Engineer: An arginine stands out on a helix just past a strand of our target, an LLM class flavin-dependent oxidoreductase from Nocardiopsaceae bacterium YIM 96095.

The target sequence is: MFRMASPDETLRRVDGVRERAGSRVDALEFNVLLQAVLVTDDAEAKAAELATVFAHTGLDTARRVLDSPYVLVGTAEENARKLLANRERYGFGYVTTHGPGRDALAEVIPHARRLAEES

The starting minibinder, 90 residues long, is: MEFEAEYFFVERNGEVVLIFVFDFPKWLFVVQIEAEEFTEEQMRLLKKAYEGEDLTPEELEELEKLLEEIDKEFERLVKKIEKLIEELDS

The predicted pose of the binder on its target:
């Protein structure tokens, strides 16, 4: 059985690491292993489907799927905006996915690069 | 400055994992390709090569075909990313 941390739990974990890093905190970048990356025009519908698949992990509603730092579901731009928000909130600059997500992540990457350069 | 890309193999839990890396100034995007993506025979050959075991001429030929397939998939993803960057920057 595989459990996914909530957003608050994830933030507490990374903040704890930041406190222990002391003067090195500004050099930190964290890796996130994305459990699903899906490019879709209907994020709500797909998130509801994923909530069924991921119920045992704690992601048992569409809202929890959409809010999870470990799932990208939405258009390529929506997913890229979430990656940027998660980088800001959690420090995720190293983004990993499993093989089946590679096409979707490859579609998202250029949007994330562009948005990061504009900010 | 766009990105640099590479791939390599690592061993995890007795199996070989293929890693693609796409390195941007502000991002490191990684793909882990696991055993489910390889046939049993492909995984056997990858493990033999990774561990430095001798392969027969026939096994070497099959391994070379596998590595060519991996090269093509990696380059496909690189080209996909390059094309989308060009489209967004235009």
């Amino acid at each position: 059985m595989f459990r996914m941390a909530s957003p608050d739990e994830t933030l507490r974990r990374v903040d704890g690491v930041r406190e222990r890093a002391g003067s090195r905190v500004d050099a930190l970048e964290f890796n996130v292993l994305l459990q699903a990356v899906l490019v879709t025009d209907d994020a709500e519908a797909k998130a509801a489907e994923l909530a069924t698949v991921f119920a045992h992990t704690g992601l048992d509603t569409a809202r929890r799927v959409l809010d999870s730092p470990y799932v990208l579901v939405g258009t390529a731009e929506e997913n890229a905006r979430k990656l940027l928000a998660n980088r800001e909130r959690y420090g995720f600059g190293y983004v990993t996915t499993h093989g089946p997500g590679r096409d979707a992540l490859a579609e998202v990457i250029p949007h994330a690069r562009r948005l990061a350069e504009e900010s | 400055m766009e990105f640099e890309a590479e791939y390599f193999f690592v061993e995890r839990n007795g199996e070989v994992v293929l890693i693609f890396v796409f390195d941007f100034p502000k991002w490191l995007f990684v793909v882990q390709i696991e055993a489910e993506e390889f046939t049993e025979e492909q995984m056997r050959l990858l493990k033999k090569a990774y561990e430095g075991e001798d392969l027969t001429p026939e096994e070497l030929e099959e391994l070379e075909k596998l590595l060519e397939e991996i090269d093509k998939e990696f380059e496909r993803l690189v080209k996909k990313i390059e094309k989308l960057i060009e489209e967004l920057d235009s």

How do we judge changes to it?

Analyst: Each mutant is compared with the running best, initially the starting design. All structures and effects come from computational predictions of the interface, and none is measured.

Engineer: What does p.Gln32Leu do, in the binder's third strand?

Analyst: It is expected to hurt badly. Gln32 has no stable contact with the target, and with leucine the binder cannot be placed reliably. A polar amide gives way to a hydrocarbon, but no lost contact explains the result.

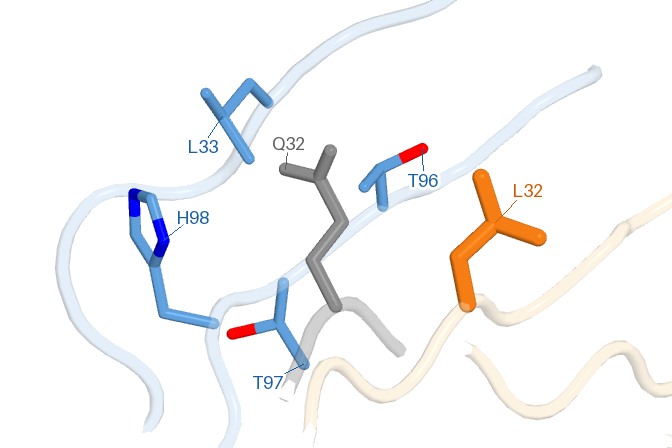
The p.Gln32Leu change on the earlier pose, with the old side chain gray, the new one orange, and target Leu33, Thr96, Thr97 and His98 blue. The close-ups each come from a single predicted structure, whose polar contacts are dashed; a bond that most other predictions lack is treated as absent in the text.

Engineer: And p.Leu84Met, in the binder's second helix?

Analyst: That is expected to hurt. Leucine has no consistent partner, while the more flexible methionine rests against target Gly16, Val17 and Arg20 in a shifted pose. Gaining contacts does not by itself make a better design.

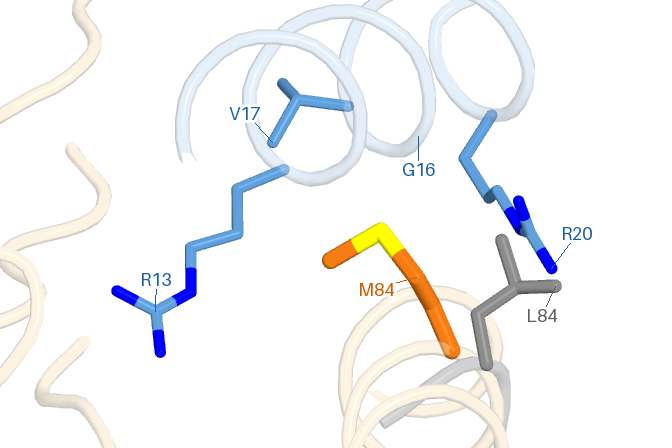
The p.Leu84Met change with target Arg13, Gly16, Val17 and Arg20.

Engineer: What about p.Ile81Met, a turn earlier?

Analyst: No real difference is expected. Unlike isoleucine, methionine meets target Val17 and Arg20. The binder shifts, bringing its Val31 against target Leu28 and its Asp89 into a salt bridge with target Arg13, without net benefit.

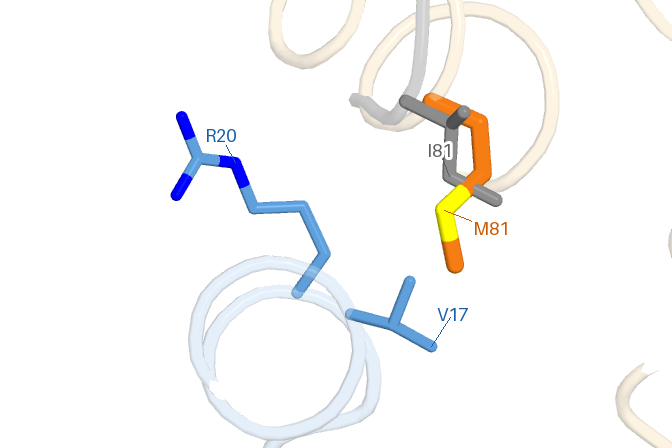
The p.Ile81Met change with target Val17 and Arg20.

Engineer: How does p.Phe24Tyr fare, in the second strand?

Analyst: It is expected to be neutral. Neither ring engages the target consistently, despite the added hydroxyl. The pose moves, with binder Trp27 reaching target Val17, binder Phe29 reaching target Val32, and binder Asp89 pairing with target Arg13.

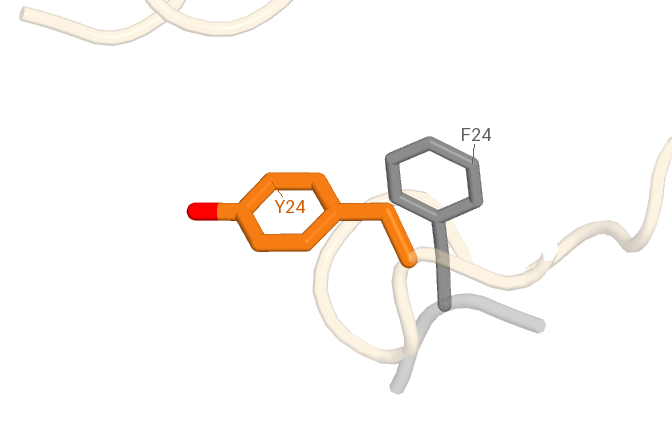
A close-up of p.Phe24Tyr.

Engineer: And p.Arg76Lys, in the second helix?

Analyst: This mutant is expected to match the running best. The positive charge is preserved, and although the pose shifts, neither side chain finds a lasting partner on the target.

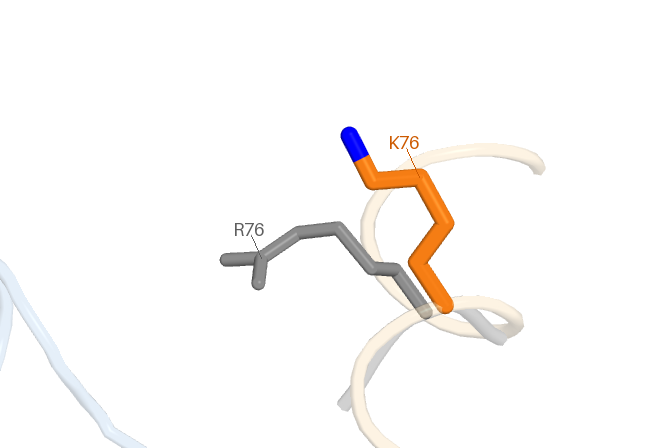
A close-up of p.Arg76Lys.

Engineer: What happens with p.Glu37Val, in a loop?

Analyst: It is expected to hurt severely. Glu37 has no settled contact, yet replacing its carboxylate with a small hydrophobic group leaves the binder without a dependable pose. The contacts do not say why.

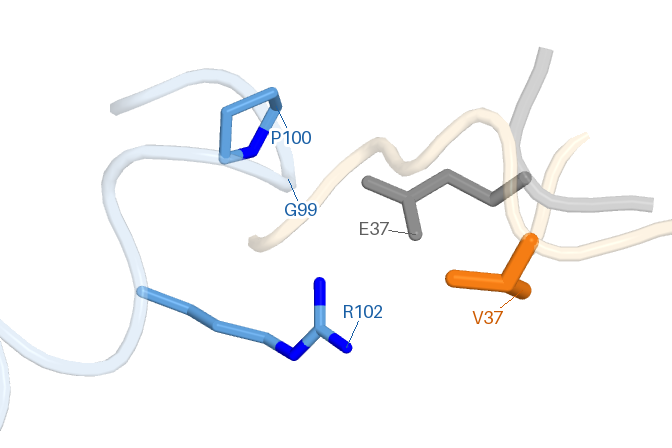
The p.Glu37Val change on the earlier pose, with target Gly99, Pro100 and Arg102.

Engineer: What about p.Leu28Val, in the third strand?

Analyst: This too is expected to hurt a great deal. Leu28 has no steady hold on the target, and with the shorter valine, which branches next to the backbone, no convincing arrangement emerges.

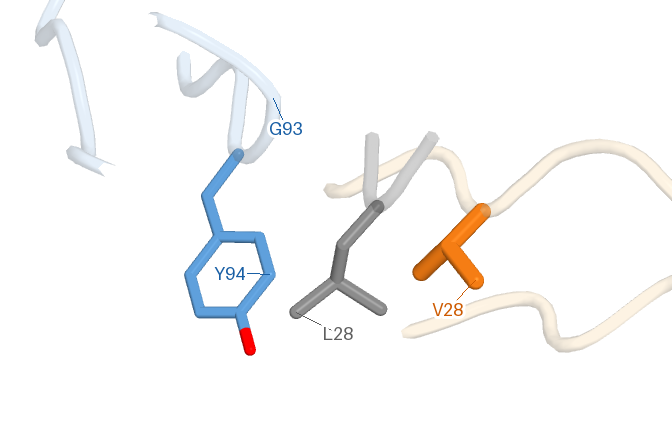
The p.Leu28Val change on the earlier pose, with target Gly93 and Tyr94.

Engineer: And p.Leu28Ile?

Analyst: Again it is expected to hurt badly, and the placement is uncertain. Isoleucine is as large as leucine, so the branching it shares with valine may matter more than size. The starting design remains the running best.

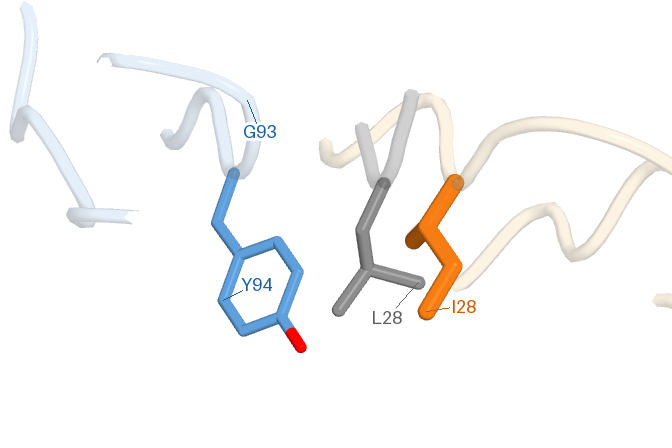
The p.Leu28Ile change on the earlier pose, with target Gly93 and Tyr94.

Engineer: What does p.Glu41Asn do, in the first helix?

Analyst: It is expected to help, and this mutant becomes the running best. Neither glutamate nor the shorter, neutral asparagine keeps a contact with the target. Removing a negative charge may act indirectly on the binder's fold or placement, but that is only an inference.

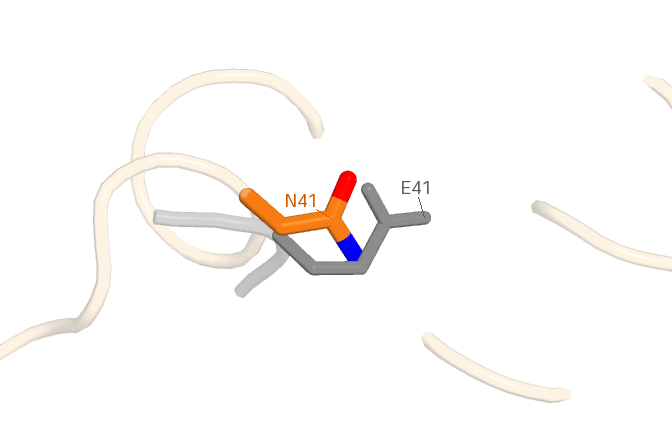
A close-up of p.Glu41Asn.

Engineer: With Asn41 carried forward, what about p.Ile85Tyr in the second helix?

Analyst: We expect it to hurt. In the running best, Ile85 lies against target Pro110 and Arg113. Tyrosine keeps Pro110 and hydrogen bonds to target Glu117, but loses Arg113. Binder Ile33 also gains target Arg102, and binder Lys80 bonds to the backbone of target Asp103. The compact isoleucine's fit seems worth more than these additions.

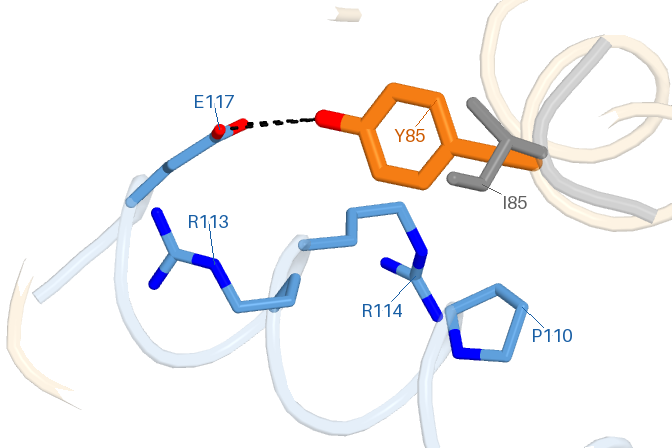
The p.Ile85Tyr change with target Pro110, Arg113, Arg114 and Glu117.

Engineer: And p.Glu73Ile, earlier in that helix?

Analyst: That is expected to hurt greatly. Glu73 rests against target Arg102 and forms a salt bridge with it, despite sitting near the likewise negative target Asp103. With isoleucine there is no reliable pose, which suggests that the charge pair helps position the helix.

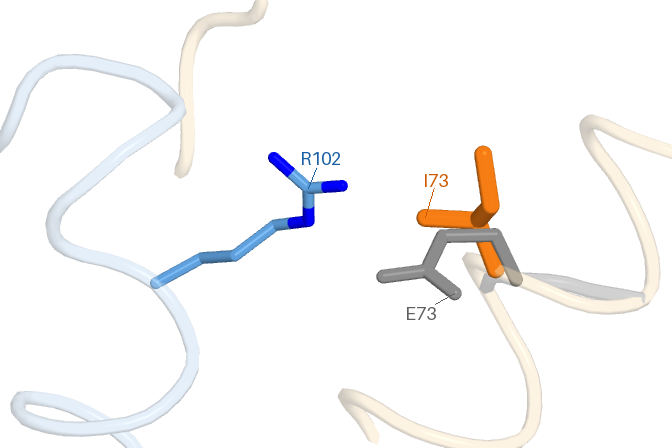
The p.Glu73Ile change on the earlier pose, with target Arg102.

Engineer: How about p.Asp89Ala, at the helix's far end?

Analyst: Little effect is expected, so Asp89 stays. Alanine gives up the salt bridge to target Arg113, while binder Lys80 gains a hydrogen bond to the backbone of target Asp103. This bridge appears either dispensable or easily offset.

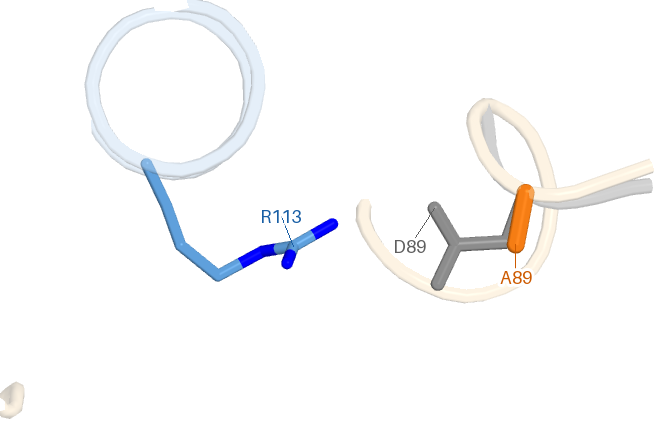
The p.Asp89Ala change with target Arg113.

Engineer: What comes of p.Leu28Lys, back in the third strand?

Analyst: It is expected to help, and it joins Asn41 in the running best. Both residues make backbone hydrogen bonds with target Gly93 and Val95, as paired strands do, and both lie against target Tyr94. Lysine's long hydrocarbon stem can cover a ring while its charge stays in water.

The new contacts are elsewhere: binder Val31, Ile33 and Leu77 meet target Thr97, Arg102 and Ala106, respectively. The benefit may come from closer seating of the whole binder.

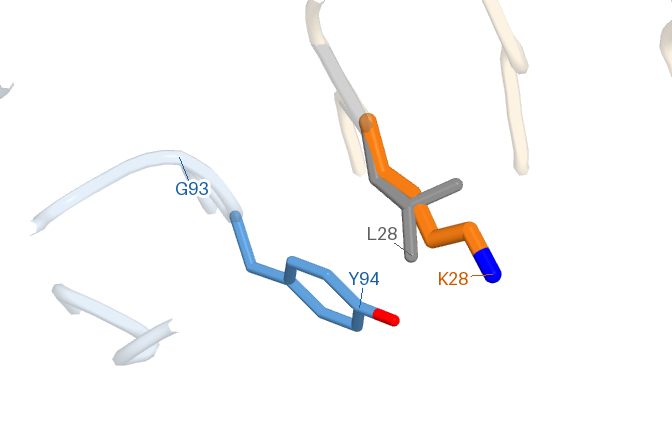
The p.Leu28Lys change with target Gly93 and Tyr94.

Engineer: And p.Lys28Ser from there?

Analyst: It is expected to hurt sharply. The binder adopts another pose, in which this position leaves target Gly93, Tyr94 and Val95. Serine instead pairs its backbone with target Leu33, hydrogen bonds to target Gln35 and touches target Tyr70. Taken with valine, isoleucine and leucine, this suggests that the position favors a long side chain with no branch next to the backbone. Lys28 stays.

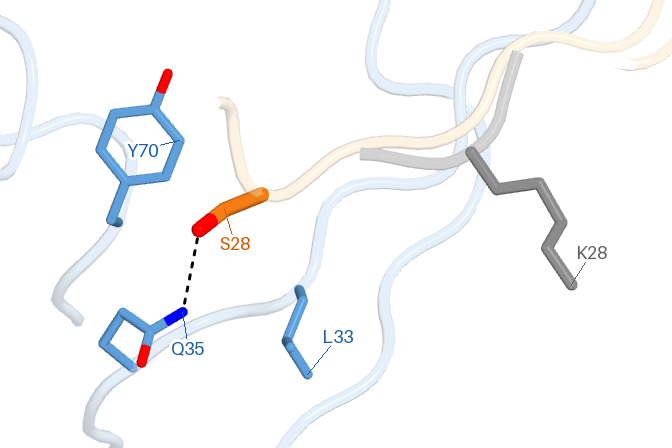
The p.Lys28Ser change with target Leu33, Gln35 and Tyr70.

Engineer: What about p.Glu2Ser, in the loop at the binder's start?

Analyst: It is expected to neither help nor hurt. Glutamate's salt bridge to target Arg113 disappears, serine finds no replacement, and binder Ile33 loses target Arg102. As with binder Asp89, one acidic partner for Arg113 seems expendable, though no mutant removes both.

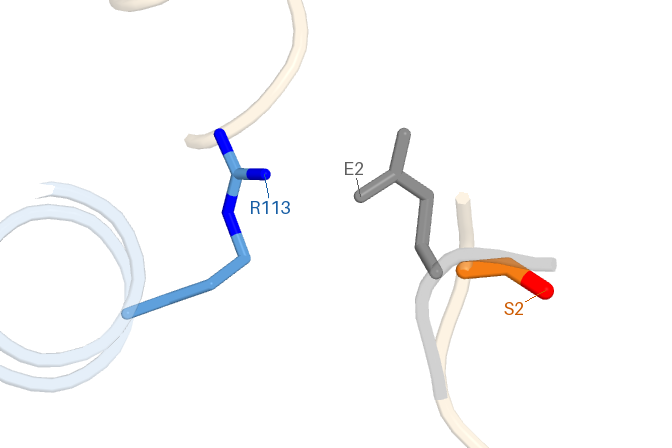
The p.Glu2Ser change with target Arg113.

Engineer: How does p.Phe24Val do, in the second strand?

Analyst: The expected result is a tie. Valine touches target Ile109 and Arg113, as the larger ring does. Binder Met1, Phe22 and Phe29 gain contacts with target Arg113, Ile109 and Leu83, respectively, while the contacts that arrive with Lys28 are lost. The gains and losses plausibly cancel.

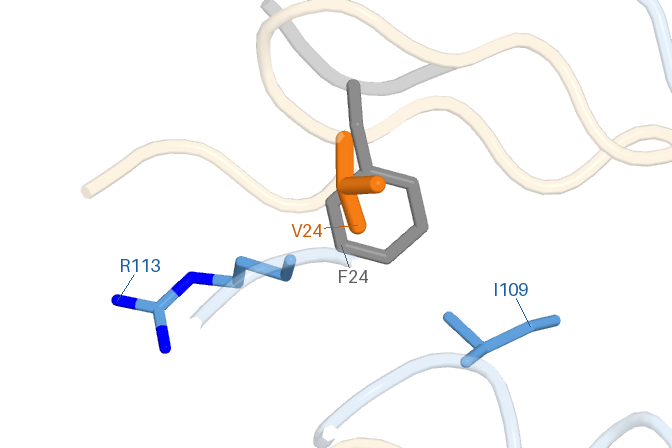
The p.Phe24Val change with target Ile109 and Arg113.

Engineer: What does p.Ile81Met do in the current running best?

Analyst: It is expected to be neutral here too. Isoleucine sits against target Ala106 and Ile109, and methionine extends that to Pro110, so both suit this nonpolar patch. Binder Lys26 and Lys80 gain hydrogen bonds to the backbones of target Ala116 and Asp103, respectively, and Lys80 leans on target Glu107.

Meanwhile binder Ile33 loses target Arg102, and target Asp103 loses both its packing with binder Leu77 and its unfavorable closeness to binder Glu73. The change is not kept.

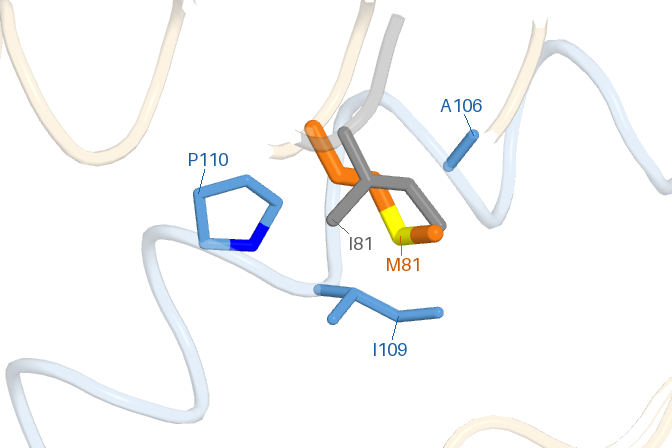
The p.Ile81Met change with target Ala106, Ile109 and Pro110.

Engineer: And p.Leu84Tyr, on the same face of that helix?

Analyst: We expect about the same performance. Leucine covers target Glu107 and Pro110, and the larger tyrosine also reaches Ala106. However, binder Lys80 loses its salt bridge to target Glu107, which may offset the wider coverage.

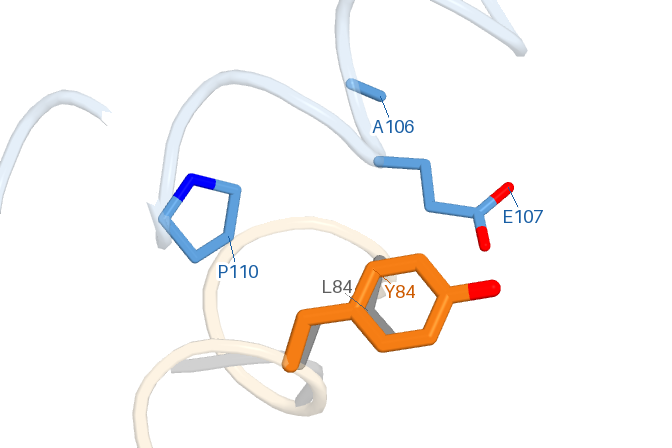
The p.Leu84Tyr change with target Ala106, Glu107 and Pro110.

Engineer: What about p.Gln32His, in the third strand?

Analyst: No appreciable effect is expected. Histidine retains glutamine's backbone hydrogen bonds with target Thr97 and Gly99 and its contact with Thr96, but loses target Leu33. Binder Val31 and Ile33 also part from target Thr97 and Arg102. The preserved backbone pairing may be why another polar side chain is tolerated.

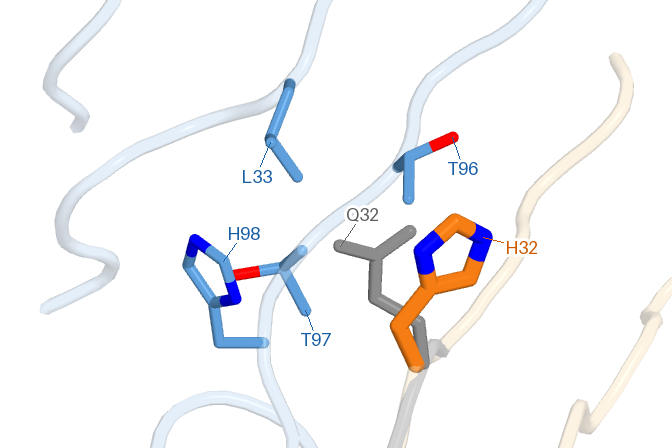
The p.Gln32His change with target Leu33, Thr96, Thr97 and His98.

Engineer: Which design comes out best overall?

Analyst: The one carrying p.Glu41Asn and p.Leu28Lys. It is predicted to improve on the start, and its interface is modelled with confidence, although whether it really binds is unknown.

Its sequence is: MEFEAEYFFVERNGEVVLIFVFDFPKWKFVVQIEAEEFTENQMRLLKKAYEGEDLTPEELEELEKLLEEIDKEFERLVKKIEKLIEELDS

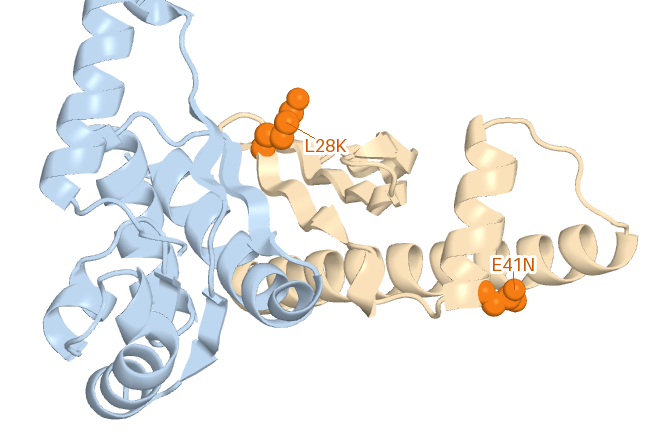
The whole final complex, with the target pale blue, the binder pale orange, and binder Lys28 and Asn41 side chains as orange spheres.

Engineer: So what does this target want from a binder?

Analyst: The predictions favor a strand that pairs with the target's backbone, using binder positions 28, 30 and 32 against target Gly93, Val95, Thr97 and Gly99. Lysine does best at 28, beside target Tyr94, and either glutamine or histidine serves at 32. Binder Trp27 nestles among target residues including Leu83, Leu84 and Ala112, while binder Phe29 meets target Val95, Leu105 and Ile109, though no mutant tests either ring.

They also favor a helix with hydrophobic side chains at binder positions 77, 81, 84 and 85, covering the target's surface around Ala106, Ile109 and Pro110. Methionine is tolerated at 81 and tyrosine at 84, as is valine at strand position 24. Target Arg102 is met by acidic partners, binder Glu37 and Glu73, whereas either salt bridge to target Arg113 can go on its own. Away from the interface, asparagine is preferred to glutamate at binder position 41.

The predictions argue against valine, isoleucine or serine at binder position 28, tyrosine at 85, and hydrophobic replacements for Glu37 or Glu73. Leucine at 32 and methionine at 84 are also disfavored, at least in the starting design.